The target was the damage-inducible protein DinB from Pseudomonadota: MLLSQFQYKQWSDQRMLNAIQQIDQGKFAEQYAFICQQLNHMLIIEDLFRARLKQQKQPHPKTNSEIVPDFKQLALRLTHSDEDYLDYVQQIQCQQLEQFIDFTFTDQQKGSMQIQEILFHIINHGSYHRGSIARALDQAGVTHPADSYTMFLHVTQHQRREGLAG

The starting binder was a nanobody (VHH): QVQLQESGGGLVQPGGSLRLSCAASGFTFNSNIMSWVRQAPGEGREWVSFISSGGTFTYYADSVKGRFTIARDNVKNTLYLLMDSLKSDDTAVYYCAKYERTPYYGFTEYWGQGTQVTVSS

Folding the sequences together gives this model.
Amino acid sequence: MLLSQFQYKQWSDQRMLNAIQQIDQGKFAEQYAFICQQLNHMLIIEDLFRARLKQQKQPHPKTNSEIVPDFKQLALRLTHSDEDYLDYVQQIQCQQLEQFIDFTFTDQQKGSMQIQEILFHIINHGSYHRGSIARALDQAGVTHPADSYTMFLHVTQHQRREGLAG
Amino acid sequence: QVQLQESGGGLVQPGGSLRLSCAASGFTFNSNIMSWVRQAPGEGREWVSFISSGGTFTYYADSVKGRFTIARDNVKNTLYLLMDSLKSDDTAVYYCAKYERTPYYGFTEYWGQGTQVTVSS
Repeated sequence: MLLSQFQYKQWSDQRMLNAIQQIDQGKFAEQYAFICQQLNHMLIIEDLFRARLKQQKQPHPKTNSEIVPDFKQLALRLTHSDEDYLDYVQQIQCQQLEQFIDFTFTDQQKGSMQIQEILFHIINHGSYHRGSIARALDQAGVTHPADSYTMFLHVTQHQRREGLAG
Repeated sequence: QVQLQESGGGLVQPGGSLRLSCAASGFTFNSNIMSWVRQAPGEGREWVSFISSGGTFTYYADSVKGRFTIARDNVKNTLYLLMDSLKSDDTAVYYCAKYERTPYYGFTEYWGQGTQVTVSS
């Protein structure tokens, strides 16, 4: 289940990144800047929780940054982050999913979450911000891609329907 | 050991075409983002393009967009750069590069030896 969910996230993120490349940045500079800010925020959250899952140093002081990297850097980072989370979920054992991770939020409040809750948060958070990006894409005259788990299964798992002849 | 071997460079006239190849070994090719980088004489290295591990997302520098196509064959562990409408400004050594994420959200790049592309009338 988790592997399929992160395969979905990767599939959807890549479709979104391809759509963003179609924006006329000169004409729709405000929409483009908003999209890059949303991508940057998504990536900071993914970096923060990946470090917590791996017991590594906090990689960012805040959940946003004053300087937003350019789209090339954001696309490279998101592509890499999706691959990192896929590797993580492929190697984690089922009995580890309920283990709690204790951490400190960037505002210094204490947090405690199960590994499976963190992983769901990454999926859910990604979908939330892709929704905001999809609206900005529409405002920029670029049709946003379909972004549902049911569409992902429909286009990638044809074999599940082959037994429903008739 | 990561090994990247570029080939397919050469001398071509303006407006011509070339296909660069990069044979990869020593790592799981289909799990890695790959890129092309070039270095013109007396210049720093310029990023050209990258492609996601599955090949479904590509990104190009403005200087080559519409003229160059990055592709990969994950069965043959080979990265390609198809170059059309070549200009004298494209004269450079072209490197295949593999990105590896560092613990602090940076990247370490592994590079091949490069292949020379010369565009001259």

The site was largely helical. The nanobody's CDR2 lay against target residues from Q14 to Q21 and from F71 to E83, while CDR1 and CDR3 gathered around target L76 and H80. Numbering is sequential along each chain and follows no antibody scheme. All structures and effects on binding came from calculation, not experiment.

## Variant 1: T56S+Y99W

Binder T56 in CDR2 hydrogen-bonded to target Q14, and Y99 in CDR3 rested on target L76. With T56S+Y99W, predicted binding was stronger, and this became the working design. Both new residues kept those contacts, although binder F57 lost target A75. The larger indole may have covered L76 better, but the pair alone could not show which substitution helped.

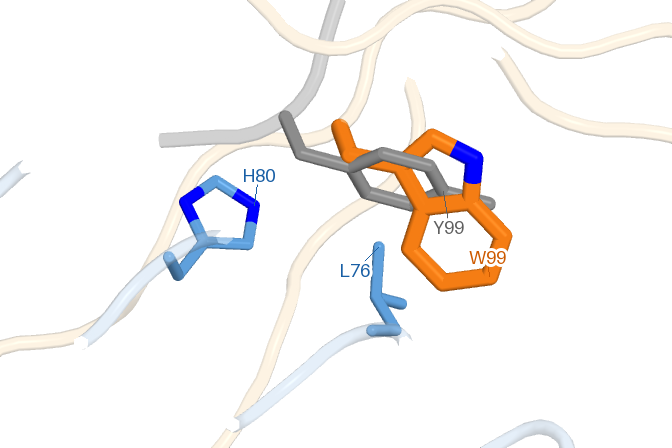
Y99W beside target L76 and H80, with the old side chain gray, the new one orange and target residues blue. Here and below, any dashes link polar atoms that lie close in one sampled model; a bond that most other predictions lack is treated as absent in the text.

## Variant 2: S52N+F57L

In CDR2, S52N enlarged a serine that grazed target Q14, T79 and E83, while F57L removed a ring lying against target Q14, L17 and N18. The variant ranked far lower and was discarded. It could not be placed reliably on the target; crowding at 52 or lost aromatic surface at 57 could have been responsible.

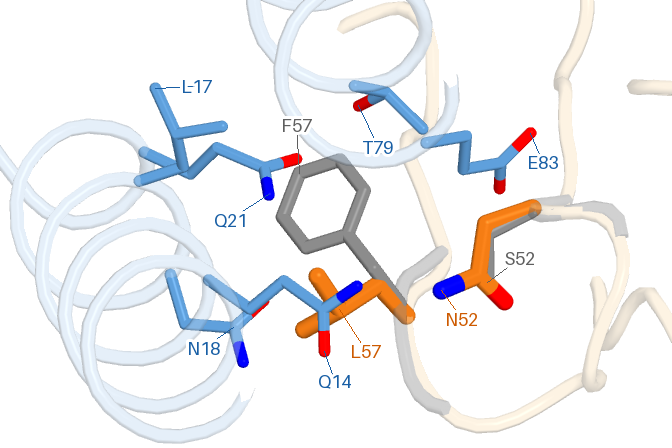
S52N+F57L superimposed on the earlier pose, with target Q14, L17, N18, Q21, T79 and E83.

## Variant 3: R101Q

Binder R101 in CDR3 formed salt bridges with target D47 and D84 and leaned on H80, but also lay near the target's positive R50. R101Q scored above the working design and was carried forward. Glutamine kept the H80 contact without the salt bridges; binder W99 gained target H80, and binder F107 lost target L76. Relief from charge repulsion plausibly outweighed the lost ion pairs.

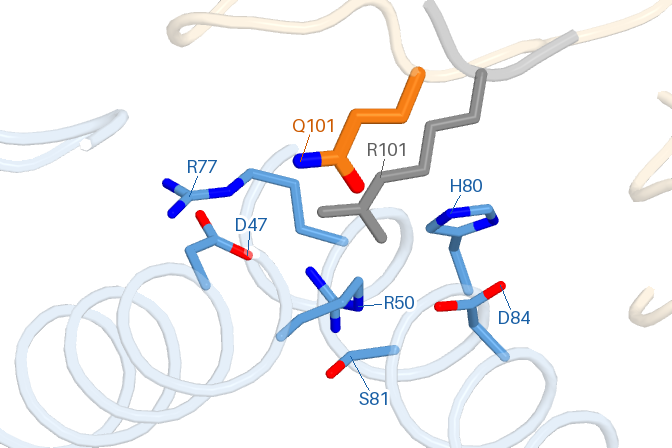
R101Q among target D47, R50, R77, H80 and D84.

## Variant 4: S52K

S52K put a long, positive side chain where the binder's serine had only brushed target T79 and E83. The calculation strongly disfavored it, and serine stayed. No dependable binding geometry emerged. Although lysine might have paired with E83, this result and variant 2 both suggested little room at position 52.

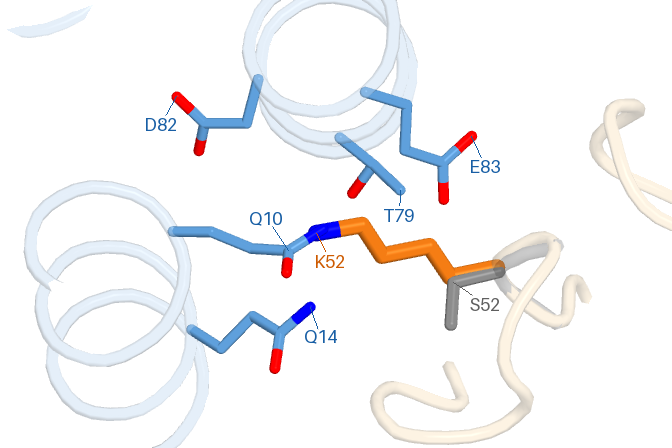
S52K overlaid on the earlier pose, near target Q10, Q14, T79, D82 and E83.

## Variant 5: F107Q

By now, F107 in CDR3 made only marginal contact with target Q73. The modelled interface improved with F107Q, which joined the working design. Glutamine lightly touched target L76, and binder Y59 gained packing against target Q21, while binder I33 and W47 lost target L76 and binder Y104 lost target K57. These mixed changes did not explain the gain.

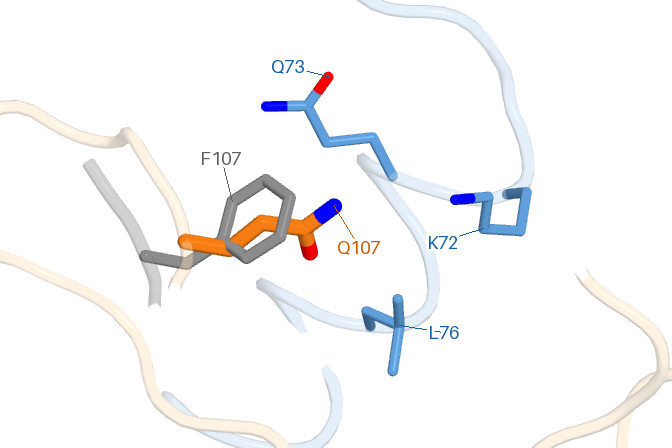
F107Q beside target K72, Q73 and L76.

## Variant 6: Y59Q

Binder Y59 in CDR2 nestled against target Q21, F71 and K72. Predicted binding was far weaker with Y59Q, so tyrosine was retained. The variant had no trustworthy placement. Glutamine probably could not replace the broad ring face that suited F71 and the hydrocarbon stretch of K72.

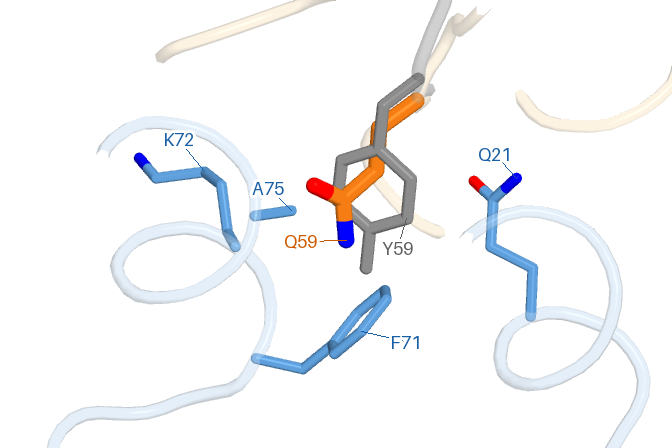
Y59Q with target Q21, F71, K72 and A75.

## Variant 7: S56T

S56T restored the original threonine where the binder's serine hydrogen-bonded to target Q14. It ranked about level with the working design, which kept serine. Threonine made the same bond, so its extra methyl group seemed unimportant. This pointed to Y99W as the likelier source of the gain in variant 1.

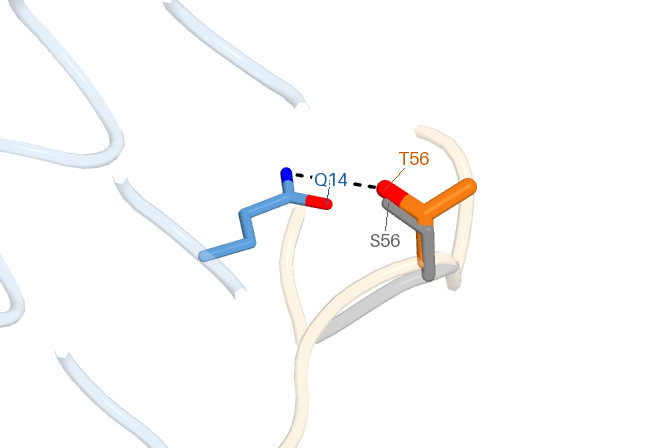
S56T next to target Q14.

## Variant 8: G54K+Y59D

G54K+Y59D placed charges at two CDR2 positions: G54, which skimmed target E83, and Y59, which lay against target Q21, F71 and K72. The pair scored far below the working design and was dropped. No convincing complex was predicted. Loss of the tyrosine ring was a likely cause, given variant 6, though the lysine may also have contributed.

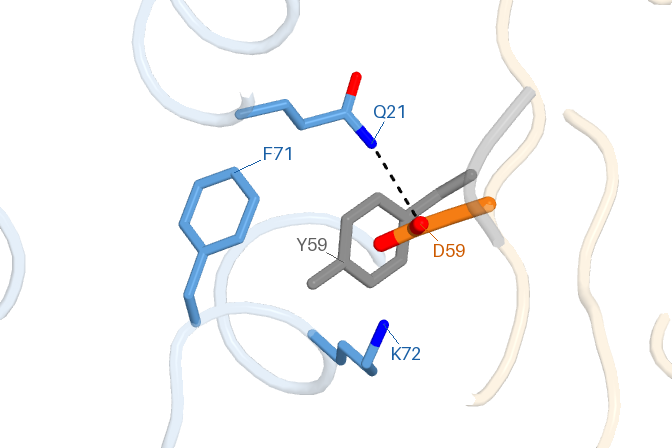
Y59D with target Q21, F71 and K72.

## Variant 9: Y104D

Binder Y104 in CDR3 had only glancing contacts with target K57, Q58 and P59. Y104D was favored by the calculation and entered the working design. The aspartate made no persistent target contact, but its neighbours changed partners. Binder Q101 gained a hydrogen bond to target R50, and binder Y105 left target H60 to pack against A51 and hydrogen-bond to its backbone. The benefit therefore appeared indirect, perhaps through a better-seated CDR3.

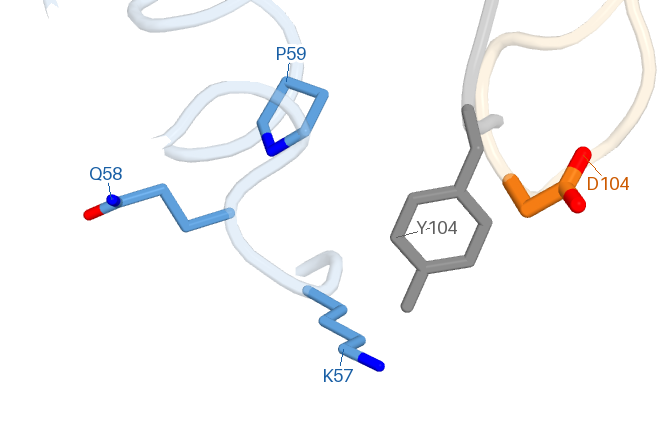
Y104D near target K57, Q58 and P59.

## Variant 10: I33R+F50M

I33R+F50M altered two hydrophobic binder residues: I33 in CDR1, which touched target L76, T79 and H80, and F50 in CDR2, which covered target A75 and L76. Predicted binding was much weaker, and neither substitution was kept. The binder's position was left uncertain. Burying arginine against leucine or losing the phenyl ring could each have disrupted the packing around L76.

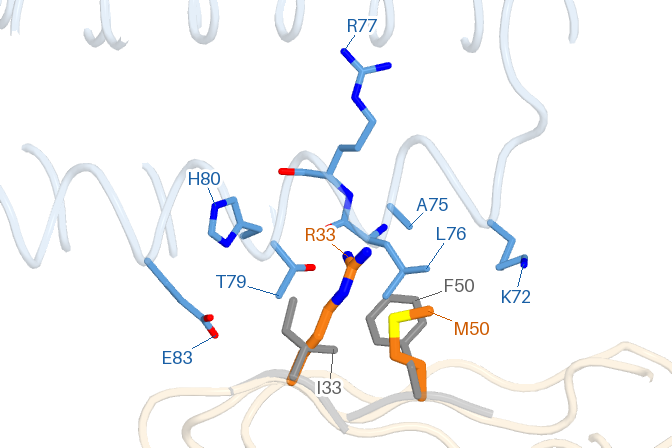
I33R+F50M mapped onto the earlier pose, with target residues including A75, L76, T79 and H80.

## Variant 11: S53I+Y105I

Binder S53 in CDR2 hydrogen-bonded to target E83 through both backbone and side chain. Binder Y105 in CDR3 packed against target D47, A51 and P59 and hydrogen-bonded to Q56 and the A51 backbone. S53I+Y105I ranked far lower and was set aside. The calculation settled on no reliable arrangement. Isoleucine lacks a hydroxyl, so lost hydrogen bonds at either position may have mattered.

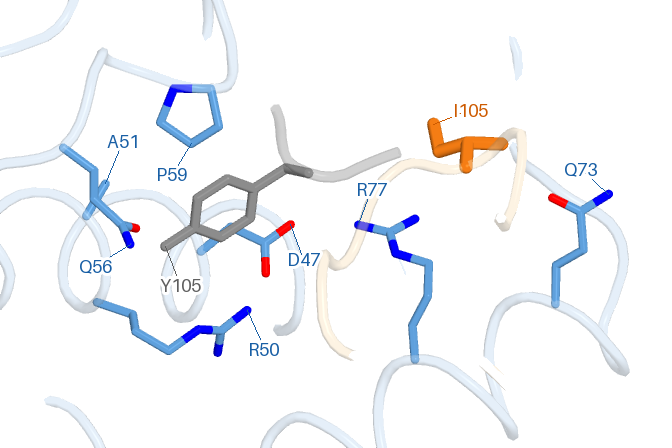
Y105I superimposed on the earlier pose, with target residues including D47, R50, A51, Q56 and P59.

## Variant 12: Y105E

Y105E changed only the binder tyrosine that engaged target D47, A51, Q56 and P59. The modelled interface deteriorated, and the working design stood. Glutamate still touched D47 and P59, but lost the A51 and Q56 contacts and brought its negative charge close to that of D47. Binder Q101 lost its bond to target R50, while binder K65 gained one to the backbone of target Q21. Both repulsion and the missing tyrosine contacts were plausible costs.

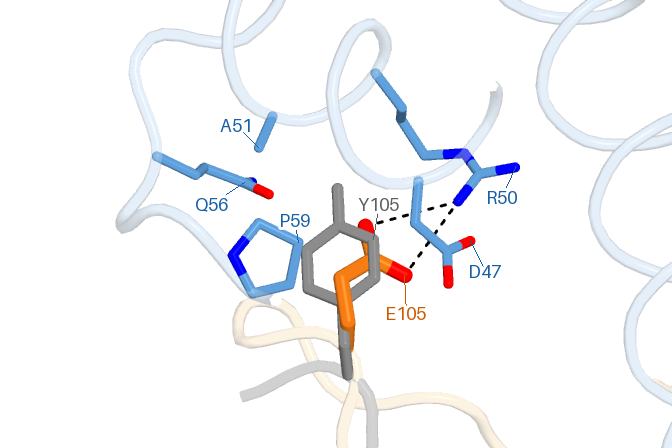
Y105E among target D47, R50, A51, Q56 and P59.

## Variant 13: W99Y

W99Y returned tyrosine to the CDR3 position where tryptophan lay on target L76 and H80. The reversion scored below the working design, so tryptophan remained. Tyrosine reached both residues, but binder Q101 lost a hydrogen bond to target H80. The larger ring probably filled this space better and supported the neighbouring bond, in keeping with variant 1.

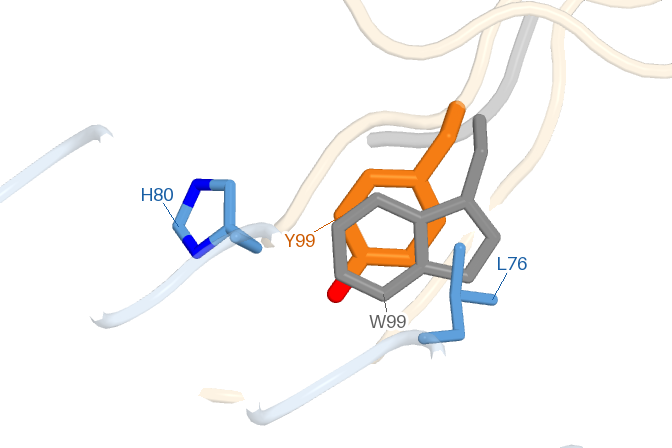
W99Y against target L76 and H80.

## Variant 14: Y105Q

Y105Q put a neutral amide in place of the binder ring contacting target D47, A51, Q56 and P59. Predicted binding was weaker, and the substitution was not adopted. Glutamine kept D47 and P59 and hydrogen-bonded to target R50, while binder Q101 lost its own bond to R50. Charge alone thus seemed unlikely to explain variant 12, since both replacements gave up the ring and the A51 and Q56 contacts.

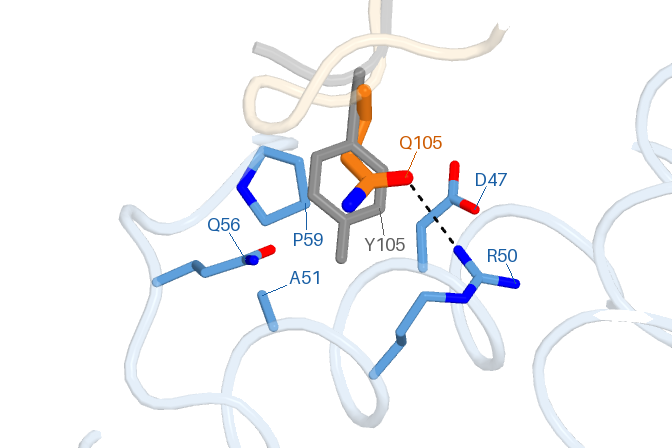
Y105Q among target D47, R50, A51, Q56 and P59.

## Variant 15: F57G

F57G removed the CDR2 side chain that spanned target Q14, L17 and N18. The modelled interface deteriorated sharply, and phenylalanine was kept. Glycine scarcely reached Q14, and binder Y59 lost target F71 and K72 while gaining L17. New contacts from binder F50 to target T79 and from the binder Y60 backbone to target Q21 did not compensate. The ring appeared both to supply packing and to hold CDR2 in register.

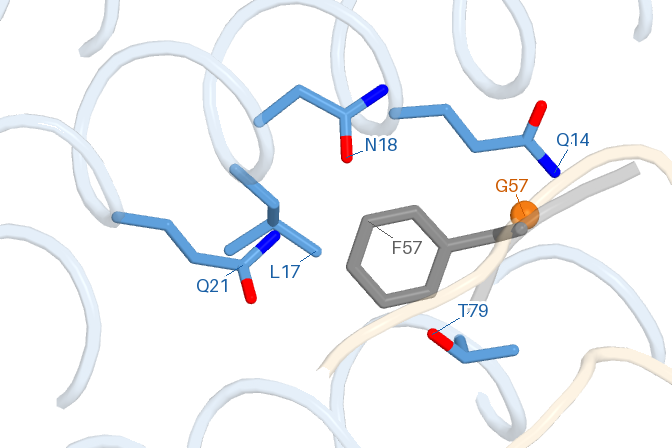
F57G with target Q14, L17, N18, Q21 and T79.

## Variant 16: I33P+F57Y

Binder I33 sat against target L76, T79 and H80, and binder F57 against target Q14, L17 and N18. I33P+F57Y was heavily disfavored by the calculation and was not carried forward. Its contacts could not be assigned with confidence. Proline may have distorted CDR1, or the added hydroxyl at 57 may have fitted poorly; the two effects were not separated.

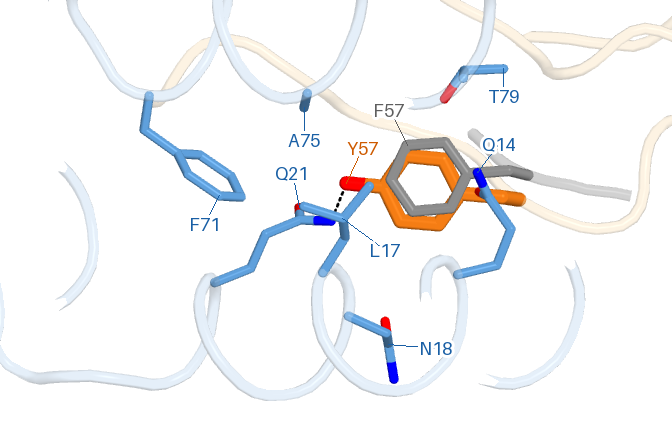
F57Y overlaid on the earlier pose, with target residues including Q14, L17, N18 and Q21.

## What the target wants

The best design was variant 9, carrying T56S+Y99W+R101Q+Y104D+F107Q. It ranked far higher than the start, and its interface was predicted with confidence.

Its sequence was: QVQLQESGGGLVQPGGSLRLSCAASGFTFNSNIMSWVRQAPGEGREWVSFISSGGSFTYYADSVKGRFTIARDNVKNTLYLLMDSLKSDDTAVYYCAKWEQTPDYGQTEYWGQGTQVTVSS

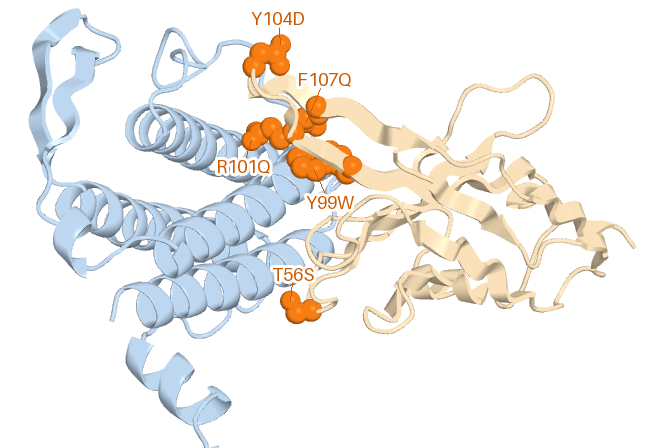
The whole final complex, with the target pale blue, the binder pale orange and side chains that differ from the start as orange spheres.

The predictions favored aromatic side chains at four binder positions: F57 against target Q14, L17 and N18; Y59 against Q21, F71 and K72; W99 over L76 and H80; and Y105 against D47, A51 and P59, with hydrogen bonds to Q56 and the A51 backbone. Hydrophobic binder I33 and F50 surrounded target L76, framework W47 met target K72, and binder S53 hydrogen-bonded to target E83, although none of these was tested alone.

Elsewhere on the binder, the calculation preferred polar residues: neutral glutamine over arginine at 101, near target R50, and aspartate at 104 and glutamine at 107 over rings that had little contact. Serine and threonine served about equally at 56. The predictions argued against a long, charged side chain at 52, against giving up the rings at 57, 59 or 105, and against shrinking the ring at 99.